Engineer: The target is a DUF7661 domain-containing protein from Pseudomonadota, or possibly one domain of it: MQTYRFNVYGHIVVAERHGSGWRAFLPDNDGKRRPADFVIPDWVTEDGLAQYLEDLFHENATPRNGDVTPLD

The starting design is a 77-residue minibinder: SPEEEAEKVRRIKPLLLEGVEKMKGVSPDYKAKFVRKIRNAKTVEELRIIATVMESKKHPSPEFDELIERAYAILAQ

Predicted starting complex, target first:
């Protein structure tokens, strides 16, 4: 199972490849993770994840956190 | 082929740009950022991502839906 983590404008998003699709998670304050309330389409490639998250959450961009970057 | 992708990019951009104008429930600042991303996109995958995100953010609009459907038809060719 391939897992990808991103810094999305100061928030961590985890994407896991599951079969032909994706599962997305957000960290919780208690060290657990919770399912995200958004969907990553199955046709999005590993290389397209950062752009997808950047475009989806664009309104959260700040001068300090203006890019979506991989954490691994 | 590179020529086919460039042709698709050229045909999709006007549809998405008009689609931004027809989006409801989206702030002017966010619309401006969609316009910049559409204009700067170089590949079909970039435009497909932009179109998908636009669709996820819109309030119901038949004019927008028609434009996006036409863009998706080109993406599927």
């Amino acid at each position: 199972m391939q897992t990808y983590r991103f810094n999305v404008y100061g928030h961590i998003v985890v994407a896991e490849r599951h079969g032909s699709g994706w599962r997305a998670f957000l960290p919780d304050n208690d060290g657990k993770r919770r399912p995200a309330d958004f969907v990553i389409p199955d046709w999005v490639t590993e290389d397209g994840l950062a752009q997808y998250l950047e475009d989806l959450f664009h309104e959260n961009a700040t001068p300090r956190n203006g890019d979506v970057t991989p954490l691994d | 082929s590179p020529e086919e992708e460039a042709e698709k990019v050229r045909r999709i951009k006007p549809l998405l740009l008009e689609g931004v104008e027809k989006m409801k429930g989206v702030s002017p600042d966010y619309k401006a950022k969609f316009v910049r991303k559409i204009r700067n996109a170089k590949t079909v995958e970039e435009l497909r991502i932009i179109a998908t995100v636009m669709e996820s953010k819109k309030h119901p609009s038949p004019e927008f839906d028609e434009l996006i459907e036409r863009a998706y038809a080109i993406l599927a060719q």

How does it sit?

Analyst: Every structure and outcome here is computed, with no binding measured. On binder helix 3, I49 lies against target W43, G48, Q51 and Y52, and V53 against target Y52, D55 and L56. Around them, binder E45 reaches target T45, E46 meets target Q51, R48 and T52 touch target W43, and K57 meets target L56. From helix 2, binder Y30, K33 and K37 cover the target's polar patch of D55, H58 and E59.

Engineer: What does E to Q at position 46 of the binder do?

Analyst: Predicted affinity is higher, and this mutant becomes the working design. Both residues rest against target Q51 and hydrogen-bond to it through their backbone, so the contacts don't explain the gain. Shedding a negative charge near an acidic target helix may help.

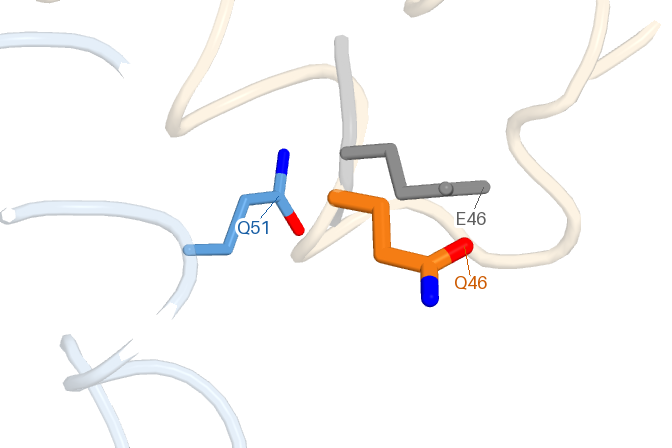
E to Q at position 46 beside target Q51, with the old side chain gray, the new one orange and target residues blue. In every panel, a dashed line is a polar contact in that particular model; the description keeps to bonds found in a majority of the models.

Engineer: And Y to E at position 30?

Analyst: Predicted affinity is lower, so Y30 stays. The tyrosine hydrogen-bonds to the backbone of target D55 and lies against H58 and E59. Glutamate bonds to target H58 instead, but sits near E59, which probably repels it.

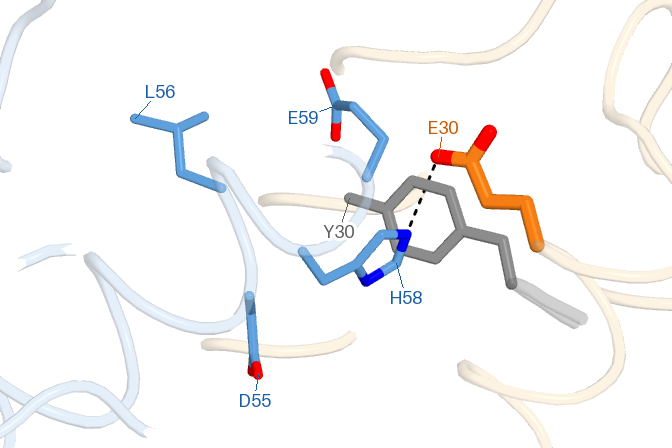
Y to E at position 30, with target D55, H58 and E59.

Engineer: What about R to E at position 48?

Analyst: That gives much lower predicted affinity. Arginine lies against target W43, whereas the mutant cannot be placed reliably. An aromatic face plausibly suits a long, positive side chain better than a carboxylate.

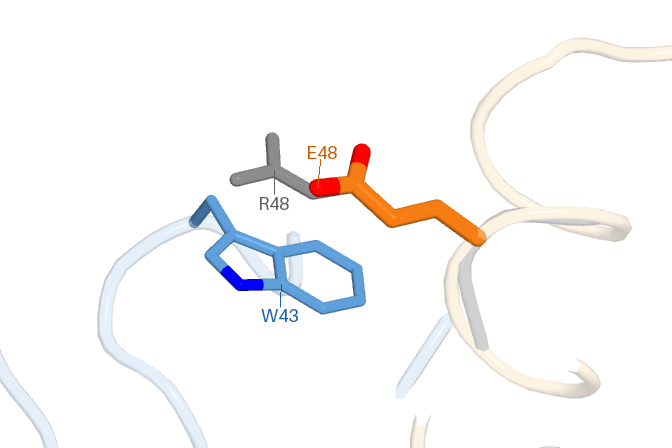
R to E at position 48, with target W43.

Engineer: Take K to L at position 33 with Q to R at position 46.

Analyst: The pair lowers predicted affinity, and neither is kept. Leucine still touches target H58 but loses lysine's hydrogen bond to it. Arginine gains a salt bridge with target D55, while the backbone bond to target Q51 goes and binder E45 loses some contact with target T45. Either replacement could be responsible.

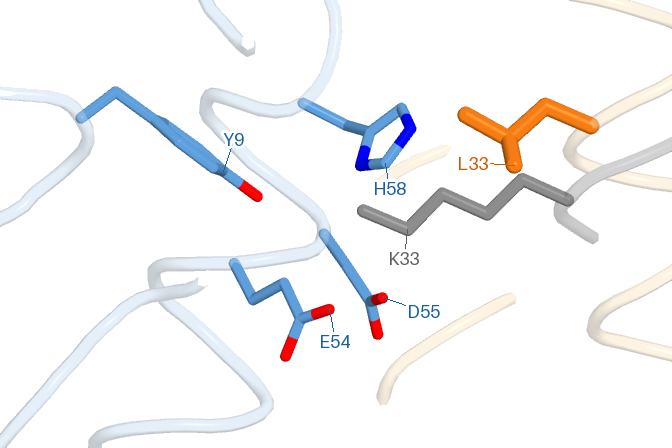
K to L at position 33, with target Y9, E54, D55 and H58.

Engineer: How about K to T at position 37, V to K at position 53 and K to R at position 57?

Analyst: Predicted affinity is far lower, with no dependable pose. In the working design, K37 forms salt bridges with target E54 and D55, while V53 and K57 both touch target L56. Losing those bridges or burying a charge could hurt, but the effects can't be separated.

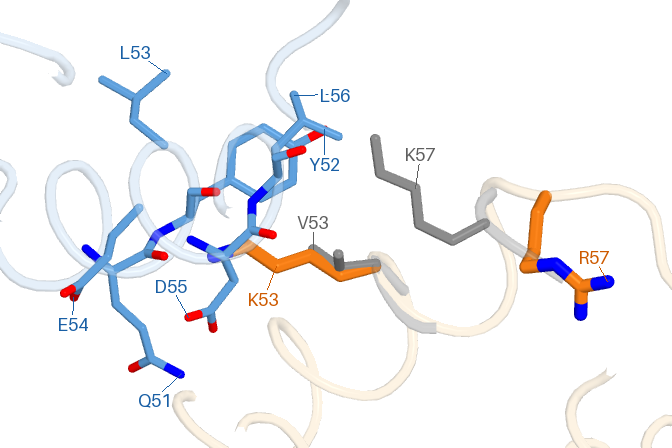
V to K at position 53 and K to R at position 57, laid onto the earlier design's pose near target Y52, D55 and L56.

Engineer: And V to A at position 53?

Analyst: Much lower predicted affinity follows, so valine stays. It fits against target Y52, D55 and L56, and the mutant has no trustworthy placement. In this design, alanine may leave too little nonpolar contact there.

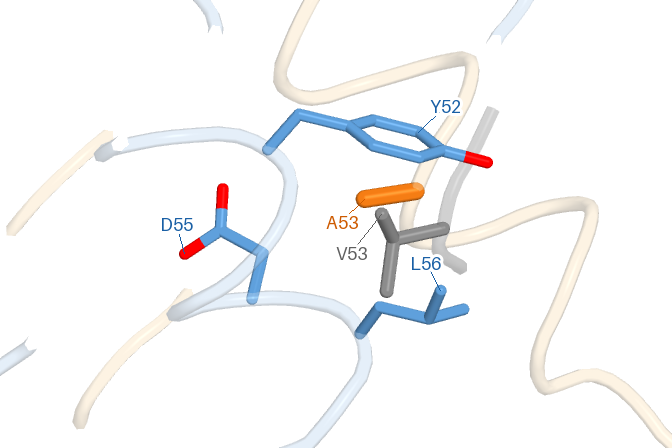
V to A at position 53, with target Y52, D55 and L56.

Engineer: What happens with I to N at position 49?

Analyst: Predicted affinity falls sharply. Isoleucine nestles among target W43, G48, Q51 and Y52, and with asparagine no convincing complex emerges. A polar amide probably suits that aromatic surface poorly.

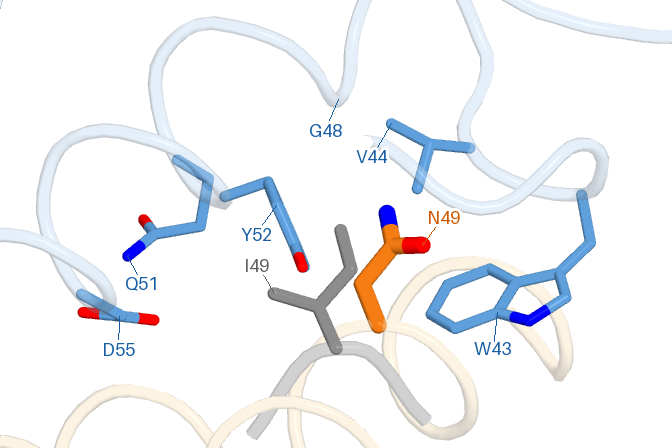
I to N at position 49, with target W43, G48, Q51 and Y52.

Engineer: And E to S at position 45?

Analyst: This mutant has lower predicted affinity and is set aside. Glutamate touches target T45 and hydrogen-bonds to both its side chain and backbone. Serine makes no lasting contact, presumably because it is too short.

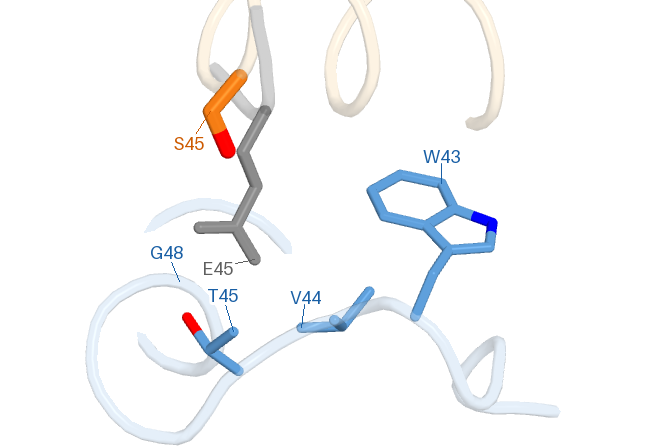
E to S at position 45, with target W43, V44 and T45.

Engineer: Consider N to E at position 40 with S to F at position 56.

Analyst: Predicted affinity is higher, and both enter the working design. Position 40, on helix 2, has no persistent target contact either way. On helix 3, serine grazes target L56, and phenylalanine grazes both L56 and Y52. Extra nonpolar surface may help, but such light contacts don't establish which replacement matters.

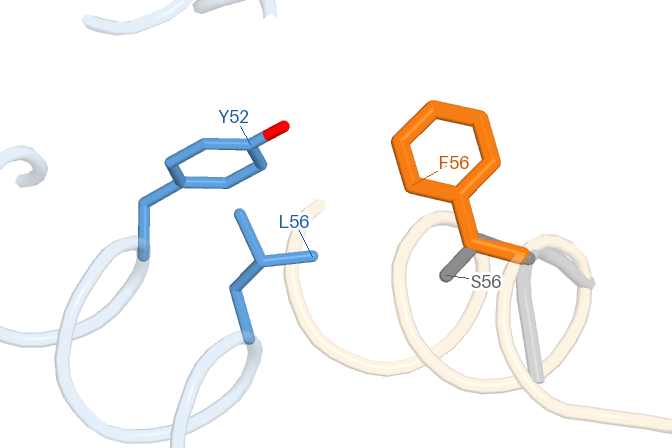
S to F at position 56, with target Y52 and L56.

Engineer: What about V to I at position 53?

Analyst: It makes predicted affinity much lower. Isoleucine touches the same target residues as valine, but binder Y30 loses a hydrogen bond to the backbone of target L56, and binder K33 loses those to target Y9 and the E54 backbone. The extra bulk may shift how helix 2 meets the target.

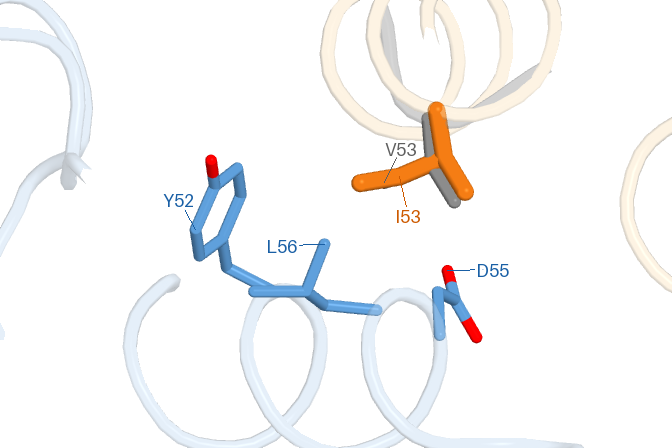
V to I at position 53, with target Y52, D55 and L56.

Engineer: And K to E at position 57?

Analyst: Predicted affinity is far lower, and the pose becomes uncertain. Lysine lies along target L56 and hydrogen-bonds to its backbone. Glutamate's side chain cannot donate that bond, and nearby target acids likely repel it.

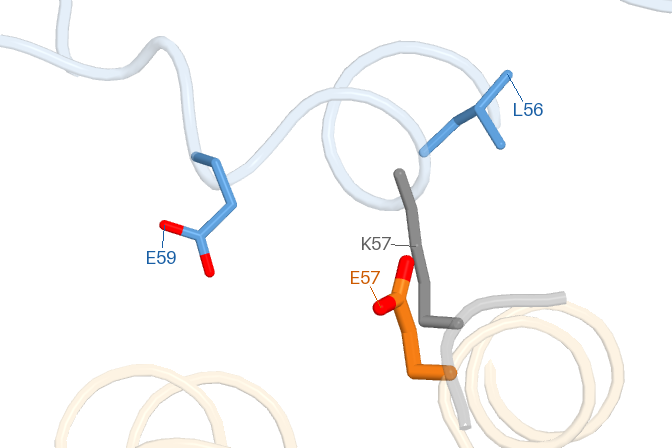
K to E at position 57, with target L56 and E59.

Engineer: How does Y to R at position 72 fare?

Analyst: Predicted affinity is essentially unchanged, and tyrosine stays. Neither residue holds a target contact from this site on helix 4.

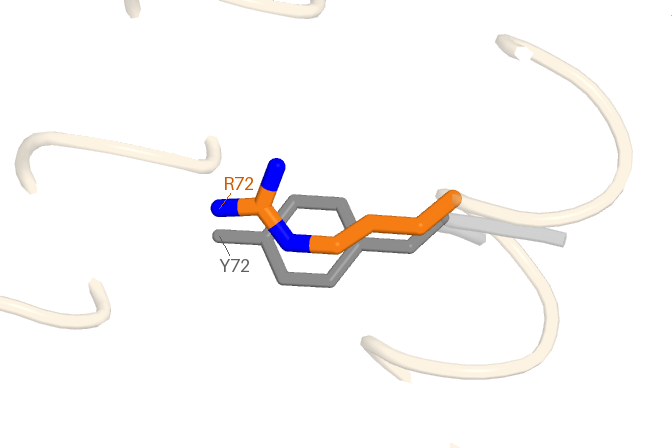
Y to R at position 72, with no target residue near enough to draw.

Engineer: And K to Y at position 33?

Analyst: Predicted affinity rises, so the working design takes Y33. Lysine hydrogen-bonds to target Y9, H58 and the E54 backbone. Tyrosine instead bonds to target D55 and lies against D55 and H58. A ring with a hydroxyl may suit this patch by combining broad contact with a polar tip.

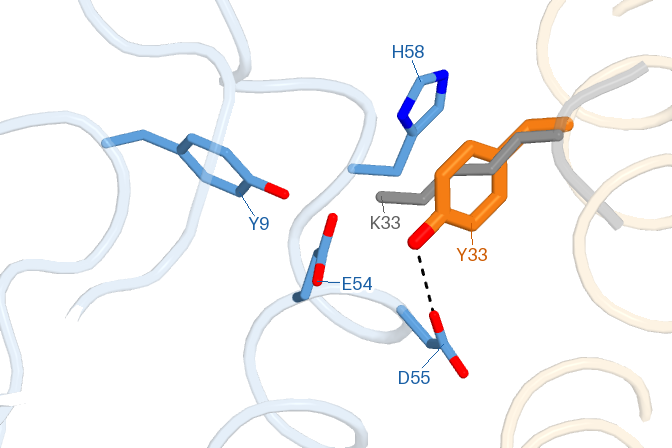
K to Y at position 33, with target Y9, E54, D55 and H58.

Engineer: Take V to A at position 53, H to A at position 59 and L to V at position 75.

Analyst: Together they give higher predicted affinity, and all are carried forward. Alanine at 53 keeps only target D55 among valine's partners. Binder positions 59, in a loop, and 75, on helix 4, have no stable target contact before or after. Binder F56 now settles against target L56, Y33 touches target E54, and K57 forms a salt bridge with target E59, while D29 loses target H58 and T52 loses target W43. Since alanine alone fared badly before, F56 may now compensate for it, though no mutant isolates that.

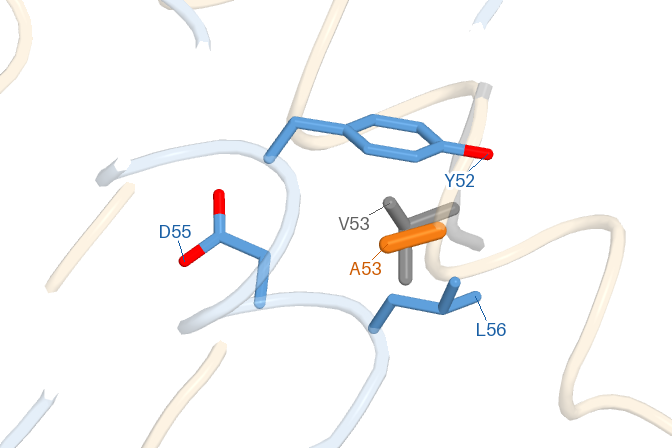
V to A at position 53, with target Y52, D55 and L56.

Engineer: What about Y to E at position 30 with Q to E at position 46?

Analyst: Predicted affinity is much lower. Binder E30 loses tyrosine's hydrogen bonds to the backbone of target D55 and L56 and sits near the like charge of E59. Binder E46 keeps glutamine's contacts with target Q51. Both glutamates were disfavored separately, so both probably contribute.

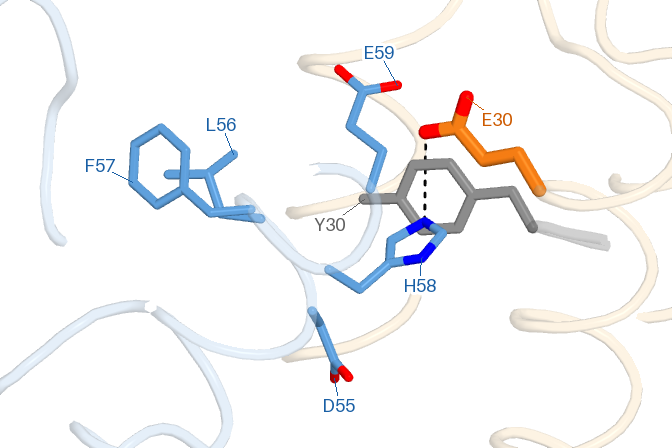
Y to E at position 30, with target D55, L56, H58 and E59.

Engineer: And E to Q at position 45?

Analyst: Predicted affinity holds about level, and E45 remains. Of glutamate's contacts, glutamine keeps just the hydrogen bond to the target T45 side chain. Given the serine result, reach seems to matter more than charge.

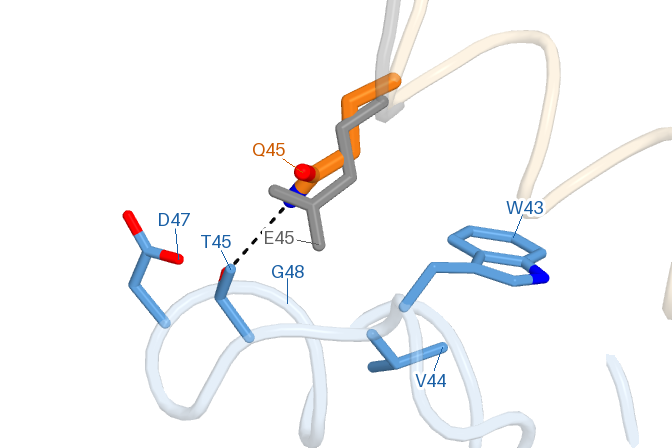
E to Q at position 45, with target V44, T45 and D47.

Engineer: What does K to R at position 37 do?

Analyst: It leaves predicted affinity far lower. Lysine pairs with target E54 and D55, whereas arginine pairs only with D55 and leans on Q51. Binder T52 and F56 gain contacts, but Y33 loses target E54 and E45 loses some contact with target T45. The larger group may displace the interface.

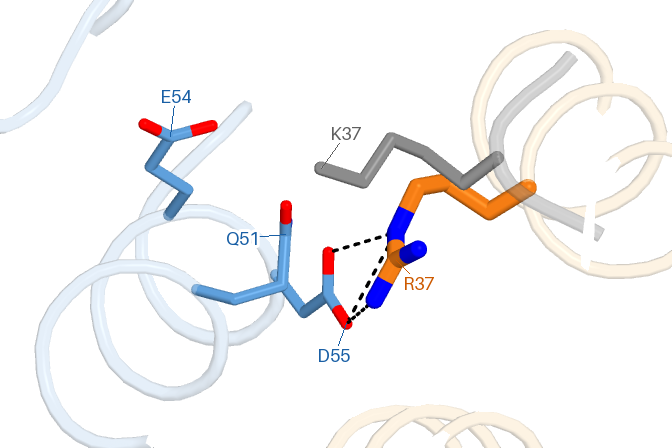
K to R at position 37, with target Q51, E54 and D55.

Engineer: And Y to Q at position 33 with R to K at position 48?

Analyst: Predicted affinity drops steeply, with no reliable pose. The replacements remove the ring lying against target E54, D55 and H58 and the arginine against target W43. Either loss might explain it.

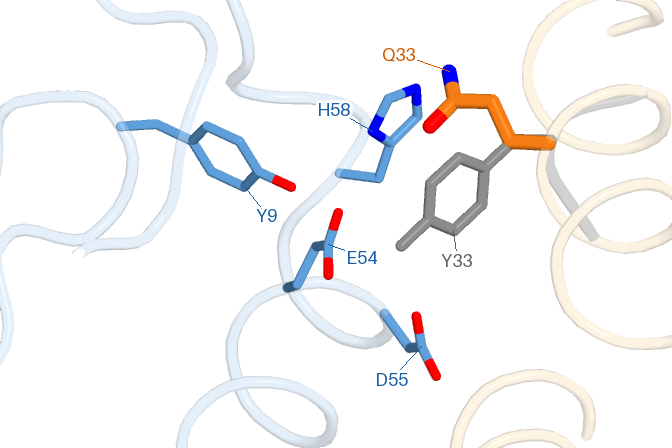
Y to Q at position 33, laid onto the earlier design's pose near target E54, D55 and H58.

Engineer: Which design comes out best overall?

Analyst: The one whose predicted affinity is far higher than the start's, with a confidently modelled interface, is the working design: SPEEEAEKVRRIKPLLLEGVEKMKGVSPDYKAYFVRKIREAKTVEQLRIIATAMEFKKAPSPEFDELIERAYAIVAQ

It differs from the start by carrying Y33, E40, Q46, A53, F56, A59 and V75.

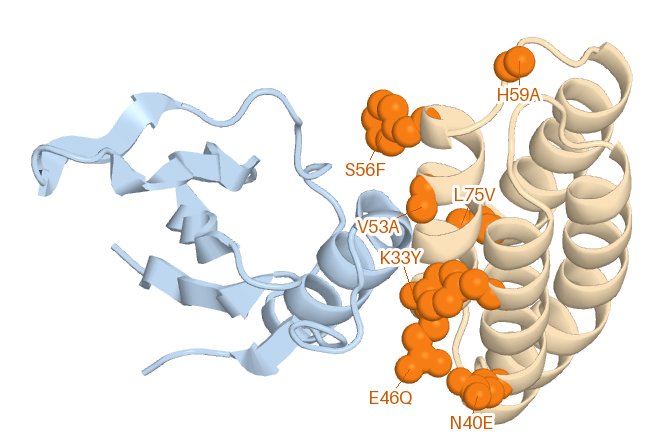
The whole final complex, with the target pale blue, the binder pale orange and side chains that differ from the start as orange spheres.

Engineer: What does this target want from a binder?

Analyst: On binder helix 3, the predictions favor hydrophobic I49 against target W43 and Y52, arginine at 48 against target W43, and lysine at 57 for target L56 and E59. Position 45 suits a polar side chain long enough to reach target T45, and 46 suits neutral glutamine. Position 53 depends on its surroundings: valine beats isoleucine, and alanine is favored only alongside other replacements, with binder F56 covering target L56.

On helix 2, they favor tyrosines at 30 and 33, which hydrogen-bond around target D55 and lie against H58, and lysine at 37 for target E54 and D55. They disfavor acids at binder positions 30, 46, 48 and 57, a polar residue at 49, and even modest added bulk at 37 or 53.